The target is a DUF2795 domain-containing protein.

Target sequence: MTREVKLNELTALLETATYPLSVETARAEFDDVRLVYADGSEPLATLLTRVNDEQFSSPDEAQSSIYSTIPVEGVGEPGQSEGEG

Starting antibody Fv, with heavy (HC) and light (LC) chains each numbered sequentially: VH: QVQLQQSGPRLVRPSQTLSLTCAISGDSISSLLILWSWIRQSPSRGLEWLGRTLLGLRWSNDYAVSVKSRITVNPDTSRNQFTLQLNSVTPEDTALYYCARSSLLLGEEPGGGFAYWGQGTLVTVSS VL: QSALTQPASVSGSPGQSITISCTGTSSDVEKIKYVNWYQQHPDKAPKVLLYEDSERPSGVSSRFSGSKSGNTASLTISGLQAEDQADYHCSSFLEGRQRVFGGGTKLTVL

Predicted starting complex, target first:
Amino acid sequence: MTREVKLNELTALLETATYPLSVETARAEFDDVRLVYADGSEPLATLLTRVNDEQFSSPDEAQSSIYSTIPVEGVGEPGQSEGEG
Amino acid sequence: QVQLQQSGPRLVRPSQTLSLTCAISGDSISSLLILWSWIRQSPSRGLEWLGRTLLGLRWSNDYAVSVKSRITVNPDTSRNQFTLQLNSVTPEDTALYYCARSSLLLGEEPGGGFAYWGQGTLVTVSS
Amino acid sequence: QSALTQPASVSGSPGQSITISCTGTSSDVEKIKYVNWYQQHPDKAPKVLLYEDSERPSGVSSRFSGSKSGNTASLTISGLQAEDQADYHCSSFLEGRQRVFGGGTKLTVL
Repeated sequence: MTREVKLNELTALLETATYPLSVETARAEFDDVRLVYADGSEPLATLLTRVNDEQFSSPDEAQSSIYSTIPVEGVGEPGQSEGEG
Repeated sequence: QVQLQQSGPRLVRPSQTLSLTCAISGDSISSLLILWSWIRQSPSRGLEWLGRTLLGLRWSNDYAVSVKSRITVNPDTSRNQFTLQLNSVTPEDTALYYCARSSLLLGEEPGGGFAYWGQGTLVTVSS
Repeated sequence: QSALTQPASVSGSPGQSITISCTGTSSDVEKIKYVNWYQQHPDKAPKVLLYEDSERPSGVSSRFSGSKSGNTASLTISGLQAEDQADYHCSSFLEGRQRVFGGGTKLTVL
């Protein structure tokens, strides 16, 4: 059973967990969640494999980490390397 | 309040590179979940999304299939701006070019819509 | 060759209601999603009129309403006024990160 969660509802979802929350535990607890955003969607458990954190101290920390992880790497062509900026 | 200010040449010769700049005030180009796009408008094709950049763990770019081989969108964090480069232009690239800001957020206003636009730059491609 | 089809023009008289359609042109767009509508007056950038199919931003009159059924989104303007004369564009995401606009509809108020 997959439940779709719009990105603006992420904070409420994260507040249902107990903190500190390990990324491993988060993947298990939210394994039925698909995040939906303006230009796509993906399983939250899949997104969580890409975060740099081992655990989250708070819902706000988890939210910020998840937000920054949504964009997948893209390389501009021709001639652009990864953005600096 | 967010404002987008465009600059760049209005006349470009065929086969050259069209380059435009969009300067951002009232927001950071590095803001989470914010997409910085180029959109153009012509009588024959209407509004046409060209591409965008946004910052996640790294800069992430995506481009419309129709221009993907010729387009680059470059962020510049030190100047809080982003640029469009469109190579090998033809008269078919004559259009009014806009930069625009949108968000990945759904469930609140404006739900992925382009709420902020630059003033527009009419670029003519001719010899 | 937009993946979203709009009528080229629509007209109506003050006080009437009109509807502008926006239809996906192939089954590959079977899920037009989170349709946005833009109003554009001459020499102005487009402005968001509706988002997520039917939601109105702050400051947009309730005379503007949206709906979606199957592969067609509709913008309805009730109580038509002279200042509603403008171009109207729909847009939807397509195949992940691709933003697609309809061809646009010119509304004339007679």

All structures and binding effects here are predicted from computed interfaces, not measured.

## Variant 1

We mutate HC L to F at position 104 and LC G to N at position 96. The leucine, in CDR-H3, packs against target Y37 and D39 and pairs backbones with A38; the glycine grazes D39 and G40.

Were the binder to take on both, the predicted result would be a large loss of binding. No reliable pose emerges, so crowding by the ring is only a guess.

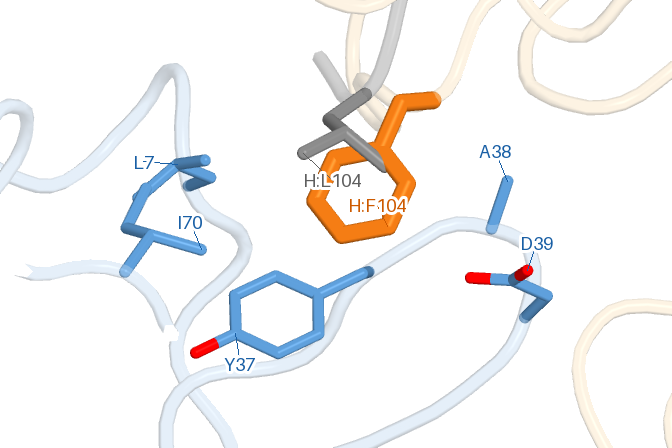
HC L104F (old side chain gray, new orange) with target Y37, A38 and D39 (blue). Each close-up shows one of several predicted models, with close polar atoms joined by dashes; the text counts only contacts that most of the models share.

## Variant 2

Next come HC L to F at position 33 and LC G to Y at position 96. The CDR-H1 leucine rests on target L7 and Y67.

The model says the pair weakens the interface. The pose shifts, HC F33 meets target I70 instead, and LC Y96 finds no steady partner. HC L57 loses its backbone bond to target S68 and HC D62 nears the like-charged target D39, suggesting that added bulk displaces the binder.

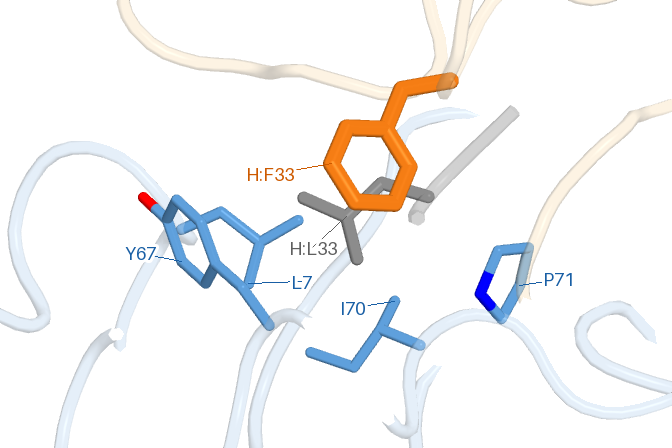
HC L33F with target L7, Y67 and I70.

## Variant 3

The HC takes R to H at position 58 and L to F at position 106. The arginine forms a salt bridge with target E73; the leucine lies across K6, V36, Y37 and A38.

Against the reference, still the starting design, this variant loses on predicted affinity. HC F106 keeps the leucine's contacts while HC H58 disengages, making the missing salt bridge a plausible cause.

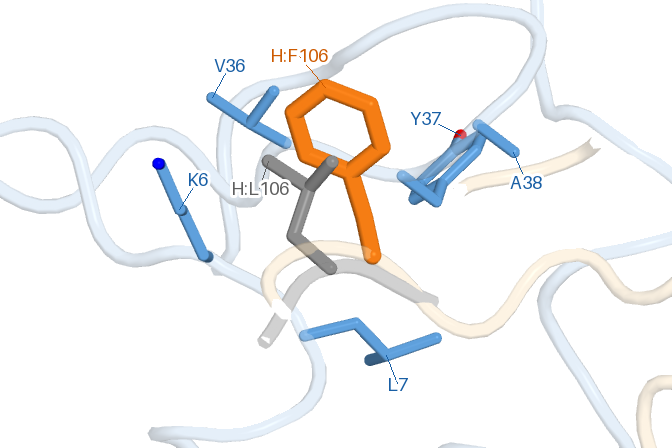
HC L106F with target K6, V36, Y37 and A38.

## Variant 4

HC L to F at position 33 now accompanies HC L to G at position 104, replacing the leucines on target L7 and Y67 and on Y37 and D39.

Under these mutations, computed affinity goes down sharply. There is no dependable pose to inspect, though glycine would remove packing and could loosen CDR-H3.

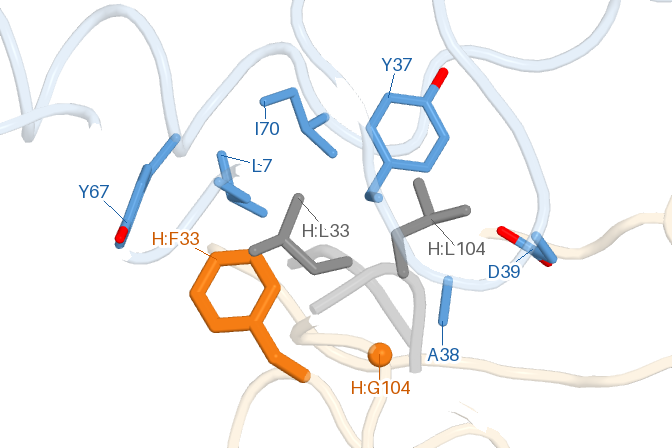
HC L104G and L33F with target L7, Y37, D39 and Y67.

## Variant 5

We try HC S to T at position 103 and LC F to Y at position 93. The serine brushes target A38; the CDR-L3 phenylalanine sits against A38 and D39.

Introduced into this binder, the pair is a predicted improvement and becomes the reference. LC Y93 hydrogen-bonds to the target D39 backbone and packs against D39 and G40. HC T103 stays peripheral, so the tyrosine hydroxyl may explain the gain, although neither mutation is tested alone.

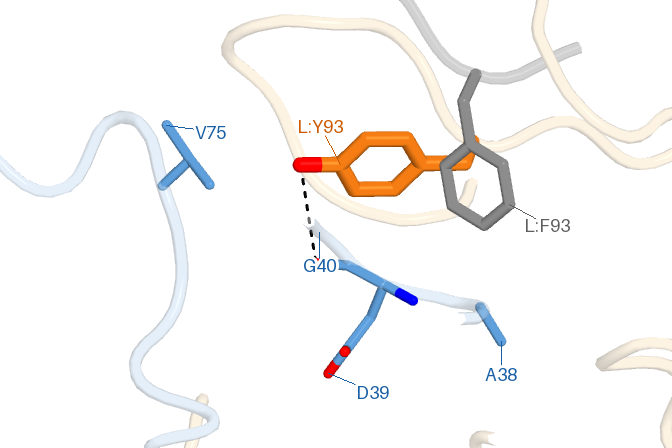
LC F93Y with target A38, D39 and G40.

## Variant 6

The mutations are HC L to I at position 106 and LC R to S at position 97. The leucine covers target K6 and V36 through A38; the arginine has no steady contact in this reference.

Were the binder to adopt both, binding would be expected to improve, and both carry forward. HC I106 keeps that packing and recovers a backbone bond to target N8 seen in the starting design. Beta branching may favor the extended backbone this needs. LC S97 stays unengaged.

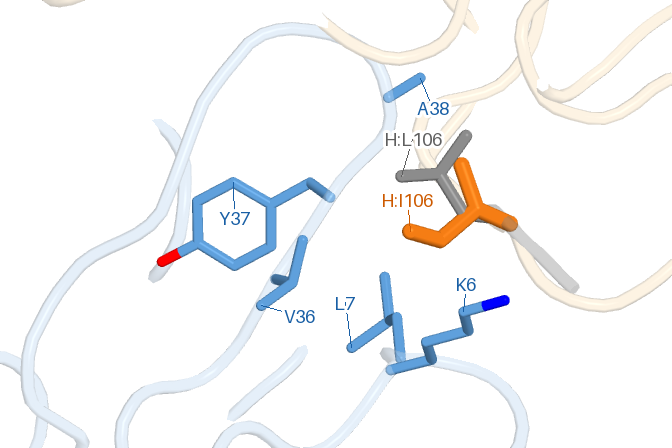
HC L106I with target K6, V36, Y37 and A38.

## Variant 7

Here we have HC L to S at position 104 and LC Y to F at position 34. The leucine contacts target Y37, the CDR-L1 tyrosine K6 and V36.

The model says this greatly weakens the interface. HC S104 retains the backbone bond to target A38 but loses Y37, LC F34 keeps only target V36, and HC S60 releases target V72. Backbone pairing at HC 104 seems insufficient without hydrophobic packing.

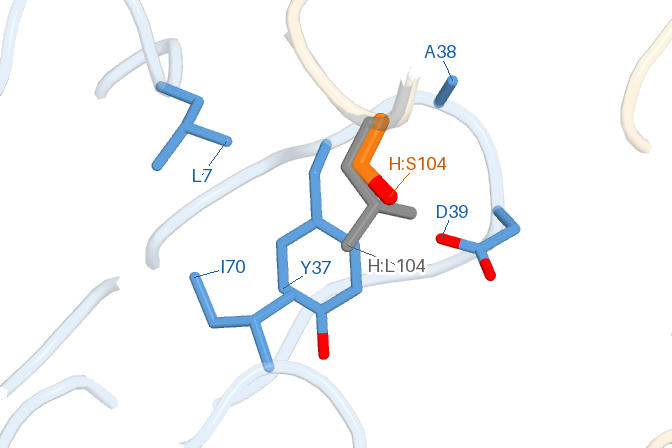
HC L104S with target Y37, A38 and D39.

## Variant 8

We combine HC L to I at position 57 with LC Y to I at position 34. The CDR-H2 leucine packs and pairs backbones with target S68; the tyrosine leans on K6 and V36.

Against the reference, this variant roughly ties on predicted affinity and is not kept. HC I57 holds only the backbone bond, and LC I34 skims target Y37 and A38. The lost packing apparently matters little.

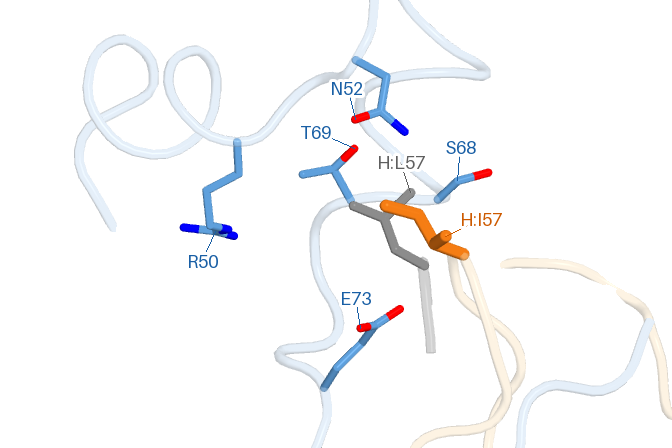
HC L57I with target R50, S68 and T69.

## Variant 9

The HC takes T to S at position 103 and L to G at position 104. The threonine hardly reaches target A38, whereas the leucine bonds to its backbone and packs against Y37.

Under this pair, modelled affinity falls steeply, with no trustworthy pose. The leucine's removal is the likelier cause, given the earlier losses there.

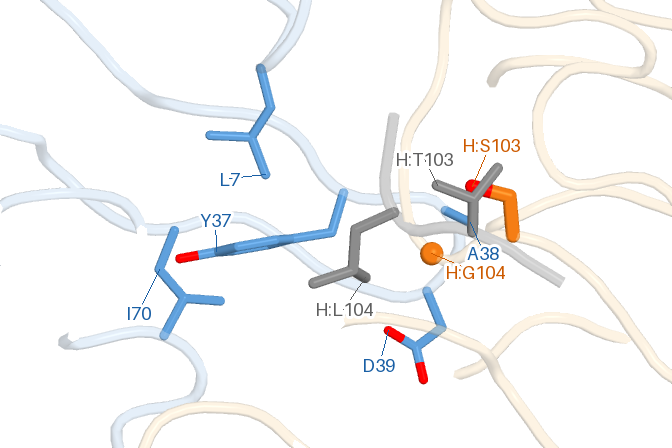
HC L104G and T103S with target Y37, A38 and D39.

## Variant 10

Now come HC L to R at position 57 and LC S to R at position 97. The leucine sits on target S68; the serine has no stable partner.

Introduced together, these improve predicted binding and give a new reference. HC R57 keeps the backbone bond to target S68 and adds hydrogen bonds to T69 and the R50 backbone. In the shifted pose, LC R97 and HC L104 pack against target D39, while LC packing on target V36 and G40 lapses. Arginine's reach and hydrogen-bond donors probably suit these polar surroundings, and either mutation could contribute.

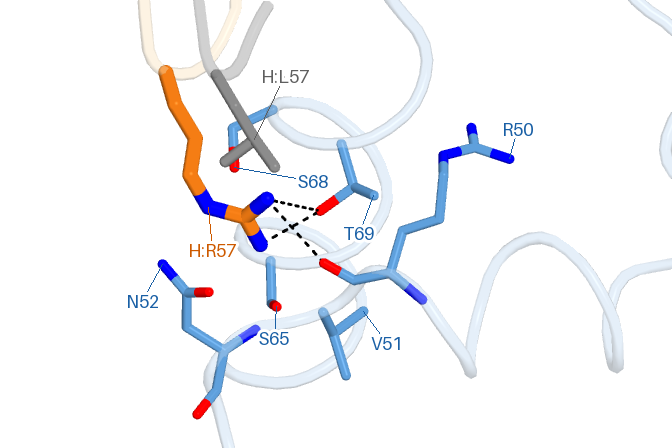
HC L57R with target R50, S68 and T69.

## Variant 11

The LC takes Y to N at position 93 and R to N at position 97. Both old residues contact target D39, and the tyrosine also covers A38.

Were the binder to accept these, the expected result would be weaker binding. The pose moves, LC N93 bonds to the target A38 backbone, and LC N97 scarcely reaches target D39. Short amides seem unable to replace the larger residues' packing.

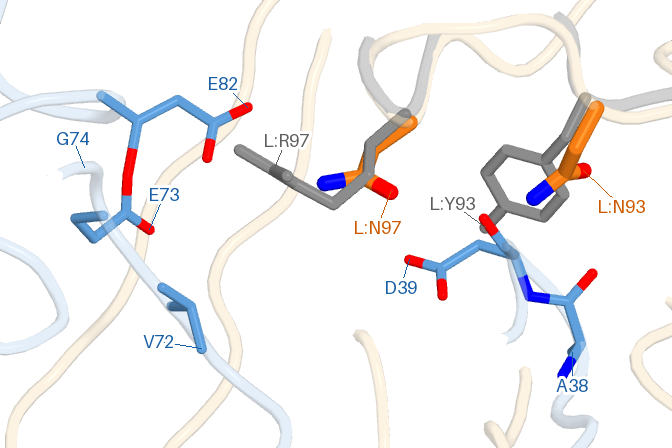
LC Y93N and R97N with target A38 and D39.

## Variant 12

We mutate HC R to Y at position 52 and HC L to P at position 54. The arginine, initially salt-bridged to target D39, now only grazes it; the leucine rests on P71.

The model says this severely weakens the interface. Neither new residue holds a contact, and the shifted binder loses hydrogen bonds to target S68, T69 and V72. Proline may distort CDR-H2.

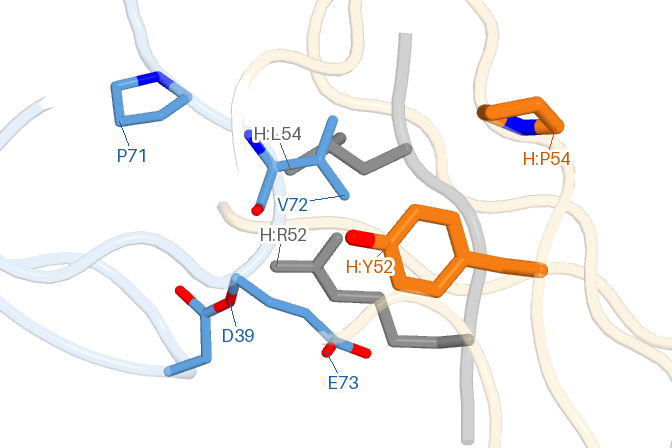
HC R52Y and L54P with target D39 and P71.

## Variant 13

The HC takes L to V at position 32 and L to Y at position 33. The first leucine touches target S68, the second L7 and Y67.

Against the reference, this variant loses heavily on predicted affinity. No credible pose explains why, but the result fits a poor tolerance for rings at HC 33.

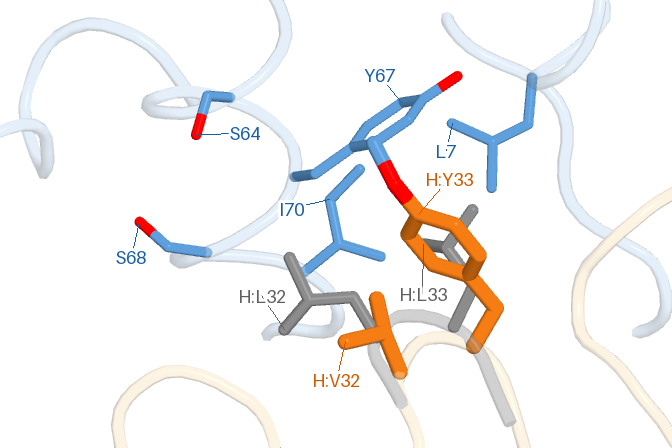
HC L33Y and L32V with target L7, Y67 and S68.

## Variant 14

We pair HC R to N at position 57 with HC L to Y at position 104. The arginine bonds to target R50, S68 and T69; the leucine lies against Y37 and D39.

Under these mutations, computed affinity drops greatly and the pose is uncertain. Asparagine may be too short, tyrosine too bulky, or both.

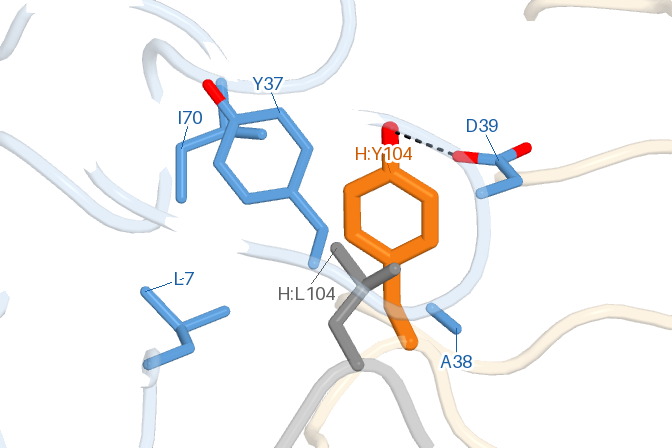
HC L104Y with target Y37, A38 and D39.

## Variant 15

Next are HC G to S at position 56 and HC L to S at position 105. The glycine skirts target S68 and P71; the leucine packs against L7 and N8.

Introduced here, they are a large predicted setback. HC S56 bonds to the target backbone at S68 and I70, but HC S105 retains little contact, and the bonds from HC R57 to target T69 and HC I106 to target N8 disappear. The new bonds apparently cannot offset those losses.

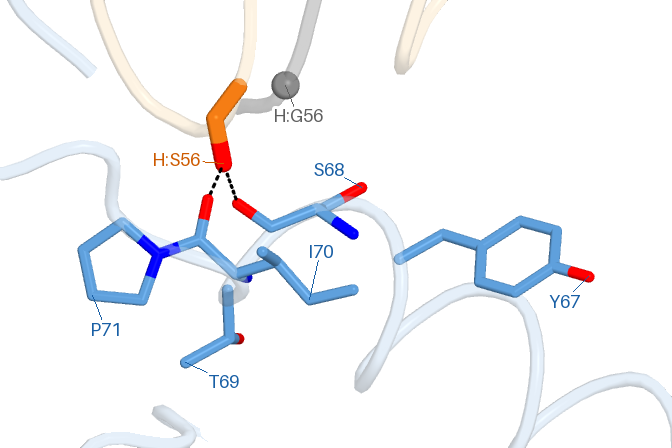
HC G56S with target S68, I70 and P71.

## Variant 16

The HC takes L to F at position 33 and I to L at position 106. The leucine contacts target L7 and Y67; the isoleucine covers K6 and V36 through A38 and bonds to N8.

Were the binder to carry both, predicted binding would fall substantially. HC F33 trades target L7 for I70, and HC L106 packs as before without the N8 bond. The pose shifts, breaking bonds to target S68, T69 and V72 and bringing HC R57 near the positive target R50. The shift echoes variant 2, suggesting the ring contributes.

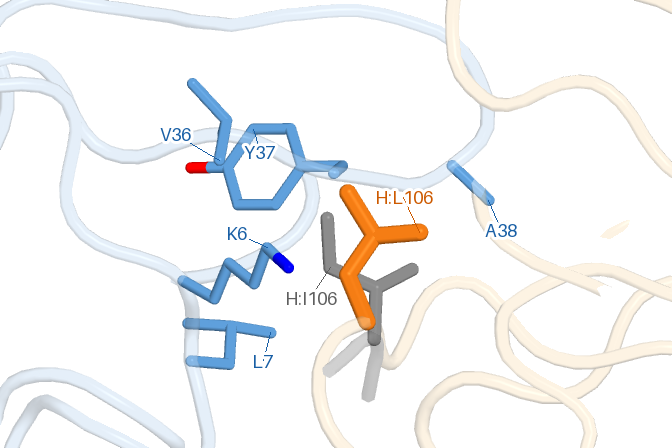
HC I106L with target K6, V36, Y37 and A38.

## Variant 17

We try HC G to A at position 56 and HC G to N at position 107. The first glycine lies near target S68 and P71; the second's backbone bonds to N8.

The model says the interface becomes much weaker, and it settles on no pose. Either loop may need glycine's small size or backbone freedom.

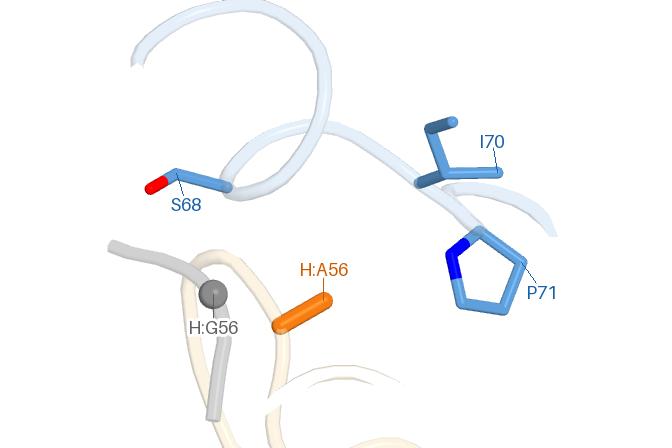
HC G56A with target S68, I70 and P71.

## Variant 18

HC G to Q at position 56 accompanies LC R to E at position 97. The glycine lightly touches target S68 and P71; the arginine packs against D39.

Against the reference, this variant loses badly on modelled affinity. HC Q56 bonds to the target Y67 and I70 backbones and meets V72, but the pose shifts, costing HC R57 its bonds to target R50 and S68, and HC L33 its contact with target L7. LC E97 disengages, plausibly repelled by target D39.

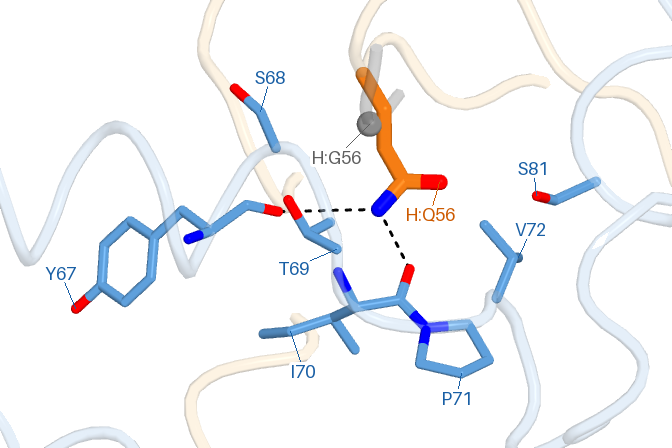
HC G56Q with target Y67, I70 and V72.

## What the predictions favor

The best design is variant 10, predicted to bind far better than the start. It carries HC L57R, S103T and L106I with LC F93Y, and LC 97 is back to arginine.

Final sequence: VH: QVQLQQSGPRLVRPSQTLSLTCAISGDSISSLLILWSWIRQSPSRGLEWLGRTLLGRRWSNDYAVSVKSRITVNPDTSRNQFTLQLNSVTPEDTALYYCARSTLLIGEEPGGGFAYWGQGTLVTVSS VL: QSALTQPASVSGSPGQSITISCTGTSSDVEKIKYVNWYQQHPDKAPKVLLYEDSERPSGVSSRFSGSKSGNTASLTISGLQAEDQADYHCSSYLEGRQRVFGGGTKLTVL

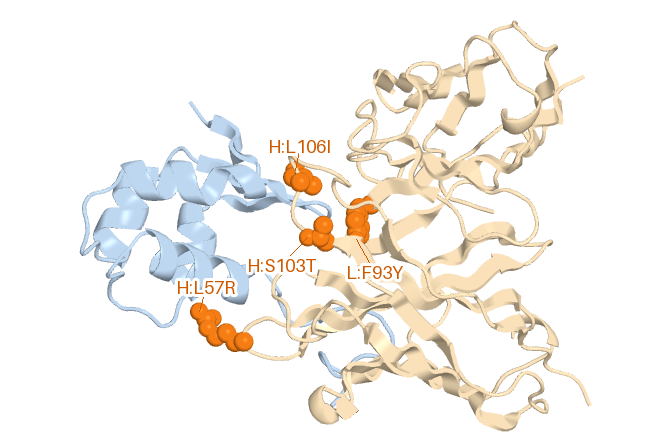
The final complex, with the target pale blue, the binder pale orange and side chains differing from the start as orange spheres.

Because the mutations come in pairs, individual preferences are inferences. The predictions favor an aliphatic CDR-H3: HC L104, L105 and I106 cover target K6 through N8 and V36 through D39, with backbone bonds to A38 and N8. They also favor leucines at HC 33, against target L7 and Y67, and at HC 54, against target P71.

Around that core, they favor a long hydrogen-bond donor at HC 57 and tyrosine at LC 93. LC 34 appears tolerant, and both arginine and serine at LC 97 occur in improved designs. They disfavor aromatic or small residues at HC 104, rings at HC 33, serine at HC 105, proline at HC 54, replacement of the glycines at HC 56 and 107, and negative charge facing target D39.